# Fitting a nanobody to a response regulator domain

The target is a response regulatory domain-containing protein from Cyanobacteriota. The site combines the edge of a beta sheet with neighboring helices and loops, mixing acidic side chains with hydrophobic patches.

Target sequence: MRKILVIEDESLIRDNLLELLEIEGFDAIGADNGQAGVEIAKEFHPDVILCDVMMPKLDGYGVLEALRQEPSTADTKFVFLTASADQINLMKIRGLGIDHILKPFNVDKFLTLLEHQNS

Starting nanobody (VHH) sequence: EVQLLESGGGEVQPGGSLRLSCAASGFTGIIPLMSWYRQAPGKQREWVSTIDLGGSTNYAESVKGRFTISRDNAKNTLYLQMSSLRAEDTAVYYCAAFEATYRGRGGYVVSGGGYWGQGTLVTVKP

Predicted complex (target, then binder):
């Protein structure tokens, strides 16, 4: 069973995504802020981390940096959640070579991204 | 007030066994994950094992096949059965737990950092 960590401060977005993941048979845990996300990742050992770009205090870039510095999470698949209207962050994410998923979620694209991790 | 209290540490000969316990109290939410860590003198603290609320387990490669993690969800108590102990297992063993909110169909959500116990010493004699 694939383990997914969702790091997203907006409760409606986070809870809908966790529900979708549960329906699709994933083992998912949420974190409602970046720091909690970094800490639980070391314990949960997720196969994929889905992380919002824009969060107060520790944003998605800070989360990525922290996870990459920790040996247990340095190689974990990381996918940004971002708004389609945020052209600056979309350019930056592309420059980093990190996958992303647009909000609001396209379910088919979302599942396709997660299935590529199964090859 | 949240407390994690480890017990069961002691001295043991190589090849011996010990069972560690960690009693969790003062939590108002759900504890979806509980873990053991250890820290040998002069070394960084390292992850040993984790068990989730449903009983799914993960282990560090160095302890696979020798250590067994378990939990009693009714008592919020974590255990570590250690066997085939080696000198390199000598360390202070720490219990860690995360508190989470159940979101119904949305699963569990953590908001804070984890909690740590004070540790229990395991010494494997040469």
């Amino acid at each position: 069973m694939r383990k997914i960590l969702v790091i997203e401060d907006e409760s409606l977005i986070r809870d809908n995504l966790l529900e979708l993941l549960e329906i699709e048979g994933f083992d998912a845990i949420g974190a409602d802020n970046g720091q909690a996300g970094v800490e639980i990742a070391k314990e949960f050992h997720p196969d994929v981390i889905l992380c919002d770009v824009m969060m107060p205090k520790l944003d998605g870039y800070g989360v990525l940096e922290a996870l990459r510095q920790e040996p247990s999470t340095a190689d974990t698949k990381f996918v940004f959640l971002t708004a389609s209207a945020d052209q600056i962050n979309l350019m930056k994410i592309r420059g980093l070579g990190i996958d992303h998923i647009l909000k609001p979620f396209n379910v088919d694209k979302f599942l396709t991204l997660l299935e590529h991790q199964n090859s | 007030e949240v407390q994690l209290l480890e017990s069961g540490g002691g001295e043991v000969q190589p090849g011996g066994s010990l069972r560690l316990s960690c009693a969790a109290s003062g939590f108002t939410g759900i504890i979806p994950l509980m873990s053991w860590y250890r820290q040998a003198p002069g070394k960084q603290r390292e992850w040993v094992s984790t068990i989730d609320l449903g009983g799914s387990t993960n282990y560090a490669e160095s302890v696979k096949g020798r250590f067994t993690i378990s939990r009693d969800n009714a008592k919020n108590t974590l255990y570590l059965q250690m066997s085939s102990l080696r000198a390199e297992d000598t360390a202070v063993y720490y219990c860690a737990a995360f508190e989470a909110t159940y979101r119904g169909r949305g699963g569990y959500v953590v908001s804070g950092g984890g909690y740590w116990g004070q540790g229990t010493l395991v010494t494997v004699k040469p």

Every structure and binding effect here is computed, not measured. Numbering is sequential along each chain and follows no antibody scheme.

At the start, the binder's CDR3 loop pairs its backbone with the target strand around G30. Binder L33 and F98 rest against the helix carrying target I40, while binder S35 and Y37 hydrogen bond to target E43. Each mutant is made from, and compared with, the current lead, the best design so far.

## CDR3 along the target strand

Problem: Binder G112, in CDR3, only grazes target A36 and E39. What does the swap G112Y do?

Solution: Predicted binding is weaker, and the starting design remains the current lead. The mutant has no reliable placement, so its contacts are unknown. The loop may need glycine's flexibility here.

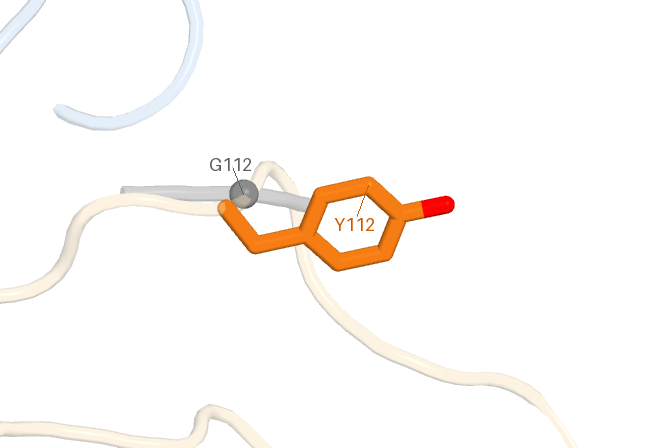
G112Y, with no target residue near enough to draw; close-ups show old side chains in gray, new ones in orange and target residues in blue. The close-ups each come from a single predicted structure, whose polar contacts are dashed; some don't hold up in repeat predictions, and the text doesn't count them.

Problem: Binder V110 pairs its backbone with target G30 and D32 and leans on A31 and I40. Binder S111 hydrogen bonds to target D32 and N33. How does V110N with S111W fare?

Solution: The pair is predicted to be damaging and is dropped. No clear binding mode emerges. Lost hydrophobic contact or tryptophan's bulk could be responsible.

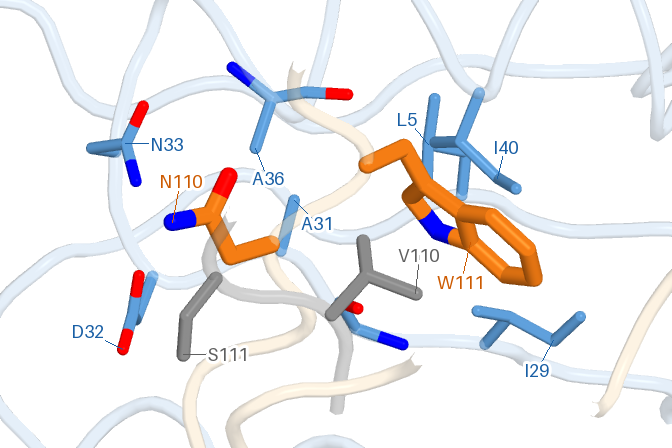
V110N and S111W overlaid on the earlier pose, near target G30, D32, N33 and I40.

Problem: Binder Y108 pairs its backbone with target G30, and binder V109 lies against target R14, G30, A31 and D32. What follows from Y108H plus V109S?

Solution: This mutant has weaker predicted binding and an uncertain position, so it is set aside. Both swaps remove hydrophobic surface, which may loosen the strand pairing.

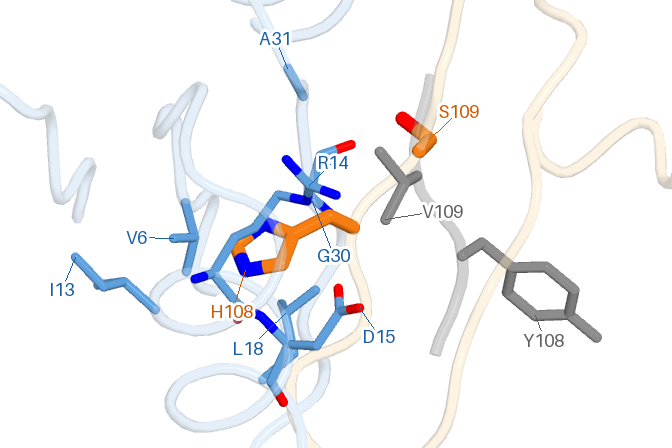
Y108H and V109S overlaid on the earlier pose, near target R14, L18 and G30.

Problem: Binder G107 brushes target E22, while binder V109 sits against target R14 and the stretch from G30 to D32. What happens with G107T and V109Q together?

Solution: Predicted binding is stronger, and this mutant becomes the current lead. T107 nestles against target L18 and A28, and Q109 against target R14 and L18. Binder G106 gains backbone pairing with target A28, and binder T50 and N58 pack against target E43 and H45, respectively.

Binder R105 loses its salt bridge to target E19, binder S111 its hydrogen bond to target D32, and binder L33 its contact with target I40. Threonine's branched side chain favors an extended backbone and may lengthen the pairing, though this mutant alone cannot separate the swaps.

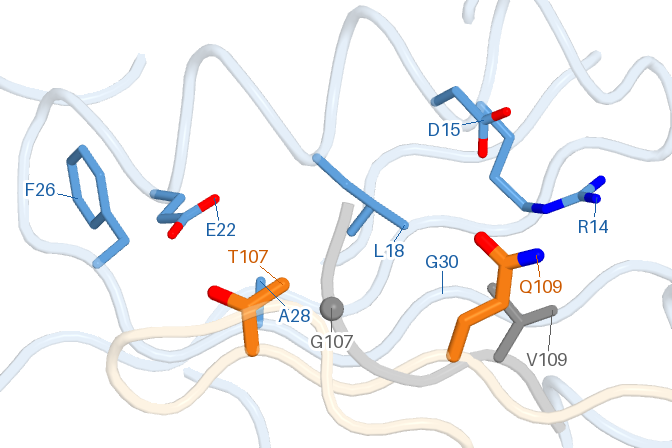
G107T and V109Q with target R14, L18, E22 and A28.

Problem: Binder V110 now pairs its backbone with target G30 and touches I40. What is the effect of V110Y?

Solution: Modelled binding is much weaker, so valine stays. The complex is poorly defined, but an aromatic ring is plausibly too large for the space beside target I40.

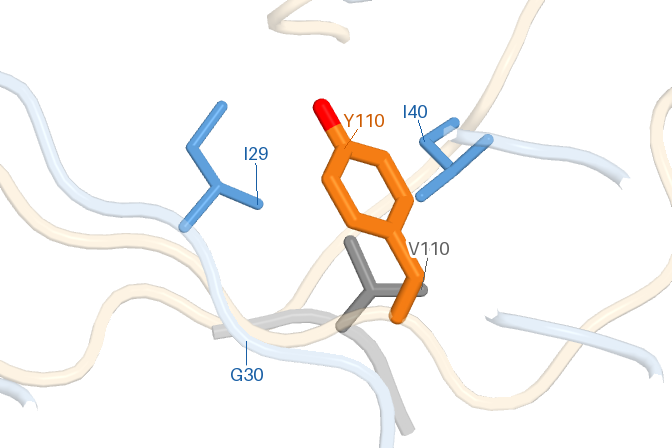
V110Y with target I29, G30 and I40.

Problem: Binder R105, in CDR3, rests against target E22. How does R105Y compare?

Solution: The swap is predicted to be highly damaging and is discarded. With no dependable structure to inspect, one inference is that a positive, flexible side chain suits this acidic helix better than a neutral ring.

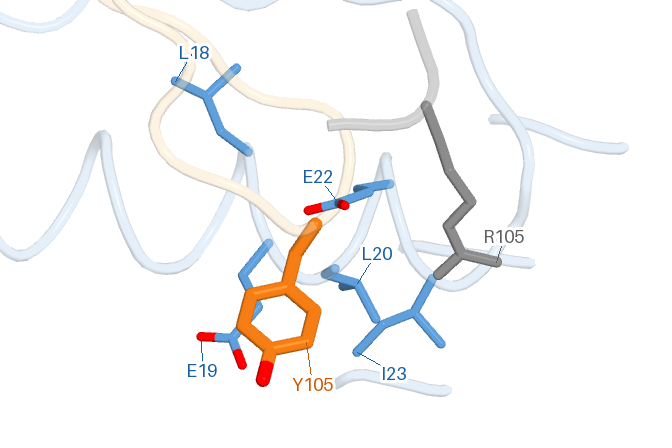
R105Y overlaid on the earlier pose, near target E19, E22 and I23.

Problem: Binder T107 contacts target L18 and A28. What does the reversal T107G do while Q109 stays in place?

Solution: Predicted binding falls sharply, and the placement becomes uncertain. This isolates T107 as important to the current lead, which keeps it. Glycine probably gives up both packing and backbone restraint.

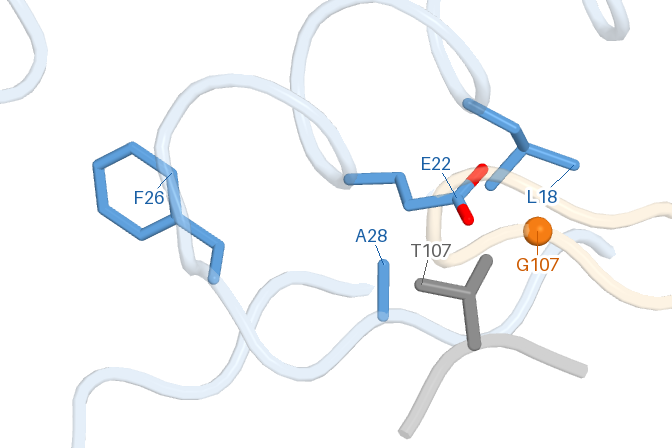
T107G overlaid on the earlier pose, near target L18, E22 and A28.

## CDR2 and the surrounding loops

Problem: Binder D52, in CDR2, began near the like-charged target D27 and now has no lasting contact. What comes of D52E?

Solution: The swap is predicted to be advantageous and joins the current lead. E52 forms a salt bridge with target K3 and lies against target F44, while binder L33 loses contact with target E43. The charge is unchanged, so the gain likely comes from the reach of an extra methylene group.

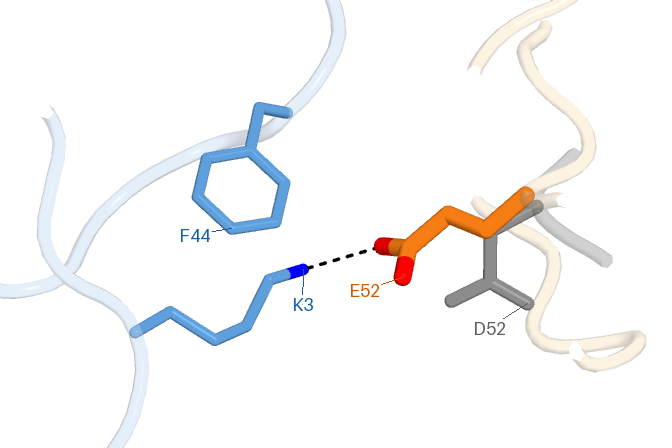
D52E with target K3 and F44.

Problem: In CDR3, binder R103 forms a salt bridge with target D15, and binder R105 skims target E22 and G25 through D27. How do R103N and R105G fare together?

Solution: Binding is predicted to be far weaker, with no settled arrangement, so both arginines stay. Removing positive charge beside an acidic surface is a likely cause, although neither swap can be singled out.

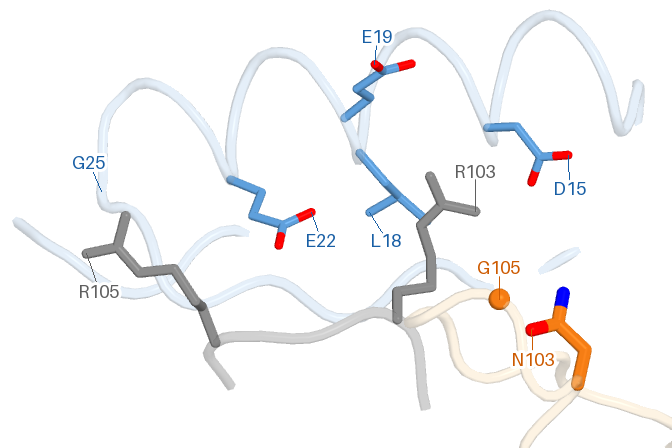
R103N and R105G overlaid on the earlier pose, near target D15, E19 and E22.

Problem: Binder N58, in CDR2, lightly touches target H45, and binder T107 meets target L18 and A28. What about N58H with T107S?

Solution: The combination is predicted to be very damaging and is not kept. Its contacts cannot be assigned. Serine lacks threonine's methyl group and may pack less well, but the histidine could also contribute.

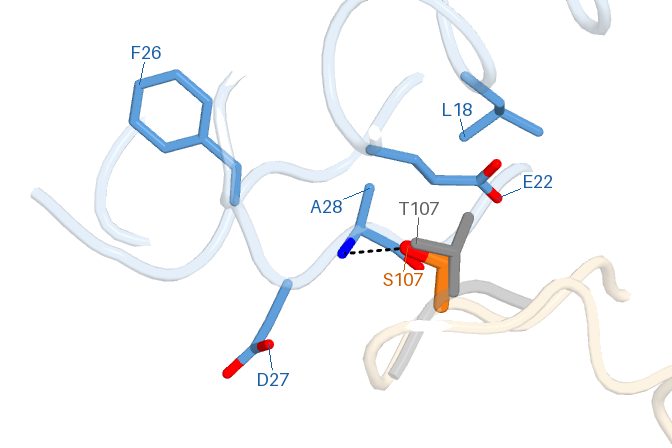
T107S with target L18, E22 and A28.

Problem: Binder G29, in CDR1, makes no consistent contact with the target. What does G29F do?

Solution: Computed binding is much weaker, without a trustworthy pose, and glycine is retained. Contacts do not explain this; a bulky ring might distort CDR1.

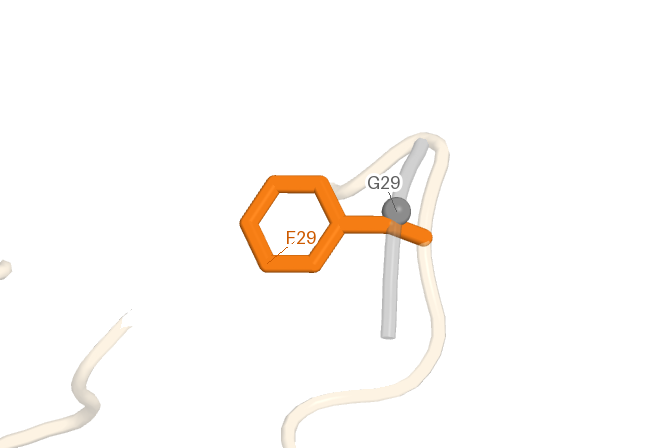
G29F overlaid on the earlier pose, with no target residue near enough to draw.

## Across the length of CDR3

Problem: Binder R105 grazes target E22 and G25 through D27. Binder V110 pairs its backbone with target G30 and D32 and touches I40. What results from R105P plus V110R?

Solution: A large loss of predicted binding rules out this mutant, whose placement is unresolved. Proline may constrain the loop awkwardly, or arginine may crowd a hydrophobic spot with bulk and charge.

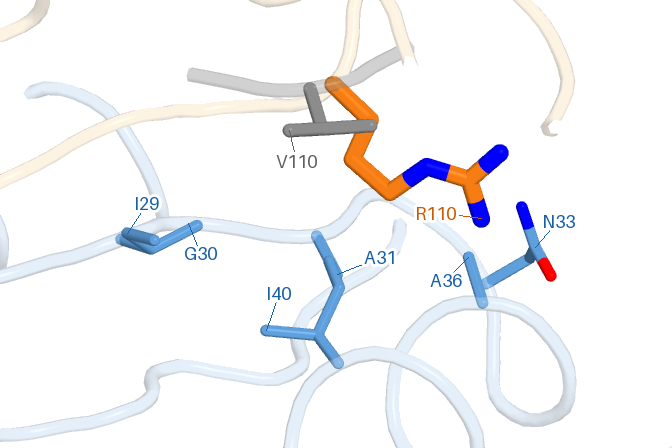
V110R overlaid on the earlier pose, near target I29, A31, A36 and I40.

Problem: Binder G114 makes only glancing contact with target E39. How does G114D fare?

Solution: It is predicted to be severely damaging and is left behind. No firm geometry emerges, but aspartate could repel target E39 or disfavor a bend that glycine allows.

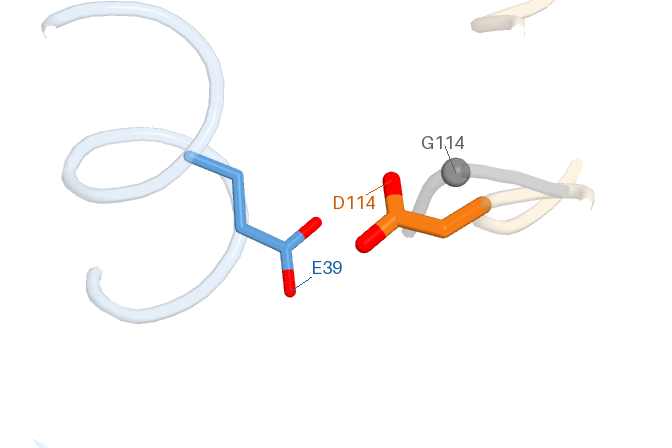
G114D overlaid on the earlier pose, near target E39.

Problem: Binder V110 still pairs with target G30 and D32 and rests on I40. What does V110N do by itself?

Solution: Predicted binding is far weaker and the pose unreliable, so valine again stays. Asparagine is similar in size but polar. Taken with the tyrosine and arginine mutants, this suggests a need for a side chain that is both compact and hydrophobic.

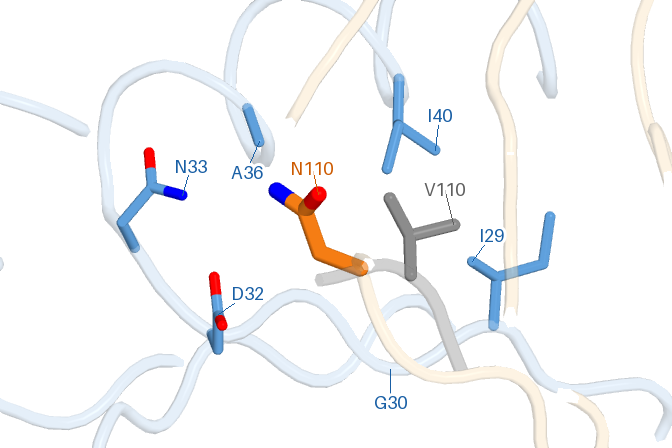
V110N overlaid on the earlier pose, near target G30, D32 and I40.

Problem: Binder Y108 pairs its backbone with target A28 and G30 and lies against I29. What is the effect of Y108N?

Solution: The mutant is expected to bind much more weakly and is rejected. Its contacts are uncertain. Like histidine earlier, asparagine is smaller and more polar, so the tyrosine ring may help hold the paired backbone in place.

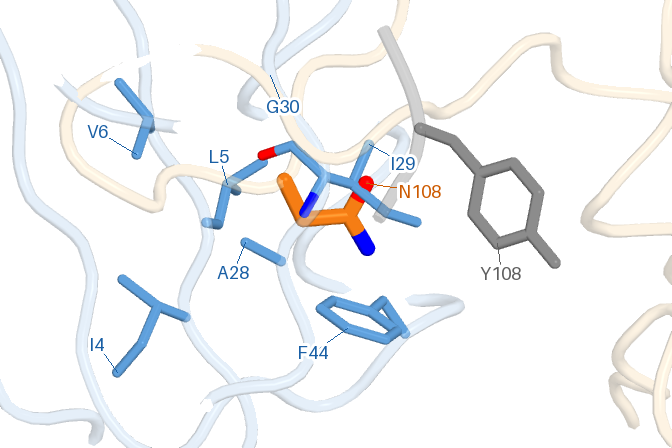
Y108N overlaid on the earlier pose, near target A28, I29 and G30.

Problem: Binder G104 just reaches target E22, and binder G106 pairs its backbone with target A28. What follows from G104L with G106K?

Solution: These swaps are predicted to be strongly damaging, leaving no convincing complex, and neither is kept. One or both glycines may permit a tight turn into the paired strand.

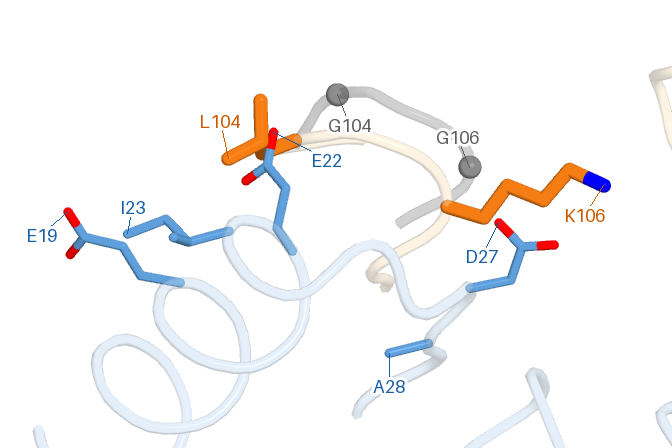
G104L and G106K overlaid on the earlier pose, near target E19, E22, D27 and A28.

Problem: Binder Y102 has no persistent partner on the target. What does Y102R do?

Solution: Predicted binding is much stronger, making this the current lead. R102 has no persistent partner either. Binder T107 gains contact with target E22, while binder T107 and Q109 both lose contact with target L18. These shifts do not readily explain the gain; longer-range attraction to the acidic target or a change in loop shape might.

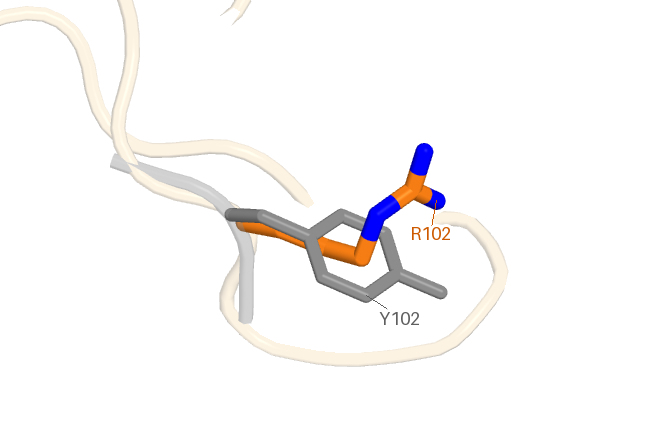
Y102R, with no target residue near enough to draw.

Problem: Binder Q109 lies against target R14 and hydrogen bonds to it. How does the reversal Q109V compare?

Solution: Modelled binding is weaker, so glutamine stays. Valine still touches target R14, but its side chain cannot hydrogen bond. Binder S111 regains its bond to target D32, while binder Y108 loses its packing against target I29. The missing polar link to R14 probably contributes to the decline.

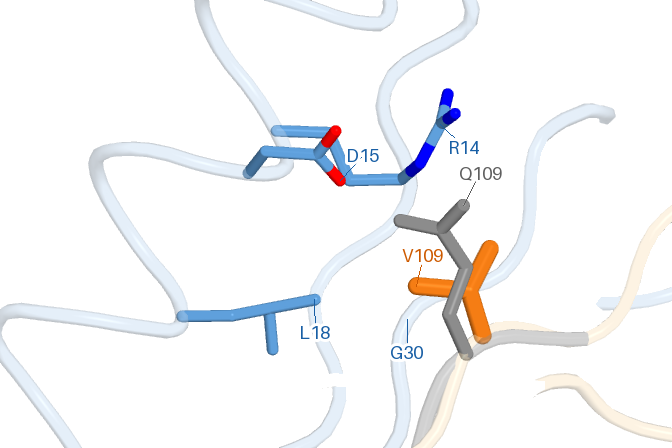
Q109V with target R14, D15, L18 and G30.

## The whole interface

The best design overall carries D52E, Y102R, G107T and V109Q. Its interface is confidently modelled, and its predicted binding is much stronger than that of the starting nanobody.

Final sequence: EVQLLESGGGEVQPGGSLRLSCAASGFTGIIPLMSWYRQAPGKQREWVSTIELGGSTNYAESVKGRFTISRDNAKNTLYLQMSSLRAEDTAVYYCAAFEATRRGRGTYQVSGGGYWGQGTLVTVKP

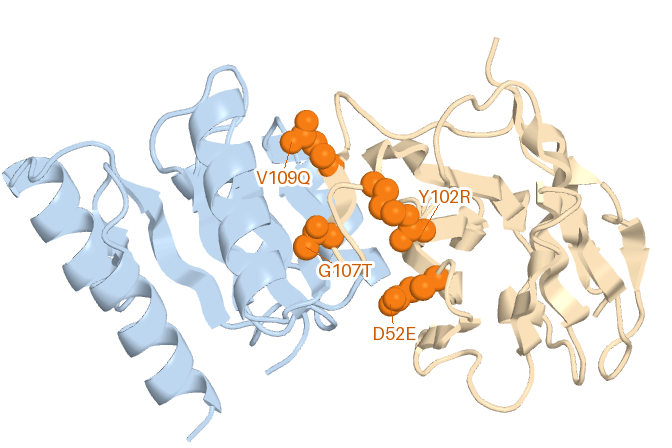
The final complex, with the target pale blue, the binder pale orange and side chains that differ from the start as orange spheres.

The predictions favor a CDR3 that extends the target's sheet, with binder G106, Y108 and V110 pairing their backbones with target A28 and G30. Along this stretch they favor a branched threonine at 107 against target E22 and A28, tyrosine at 108 over target I29, a hydrogen-bonding glutamine at 109 beside target R14, and a compact hydrophobic residue at 110 against target I40.

Around that core, they favor matching charges: glutamate at binder 52, long enough to reach target K3, and arginines at binder 102, 103 and 105, with R103 meeting target D15. Binder L33 and F98 supply hydrophobic packing, binder S35 and Y37 bond to target E43, and binder W47 rests on target H45, although none of these is varied here.

The predictions argue against bulky or polar replacements at binder 110, shrinking 107 or 108, and stripping positive charge from CDR3. They also favor keeping binder glycines 29, 112 and 114 and the pair at 104 and 106, even where these make little contact with the target.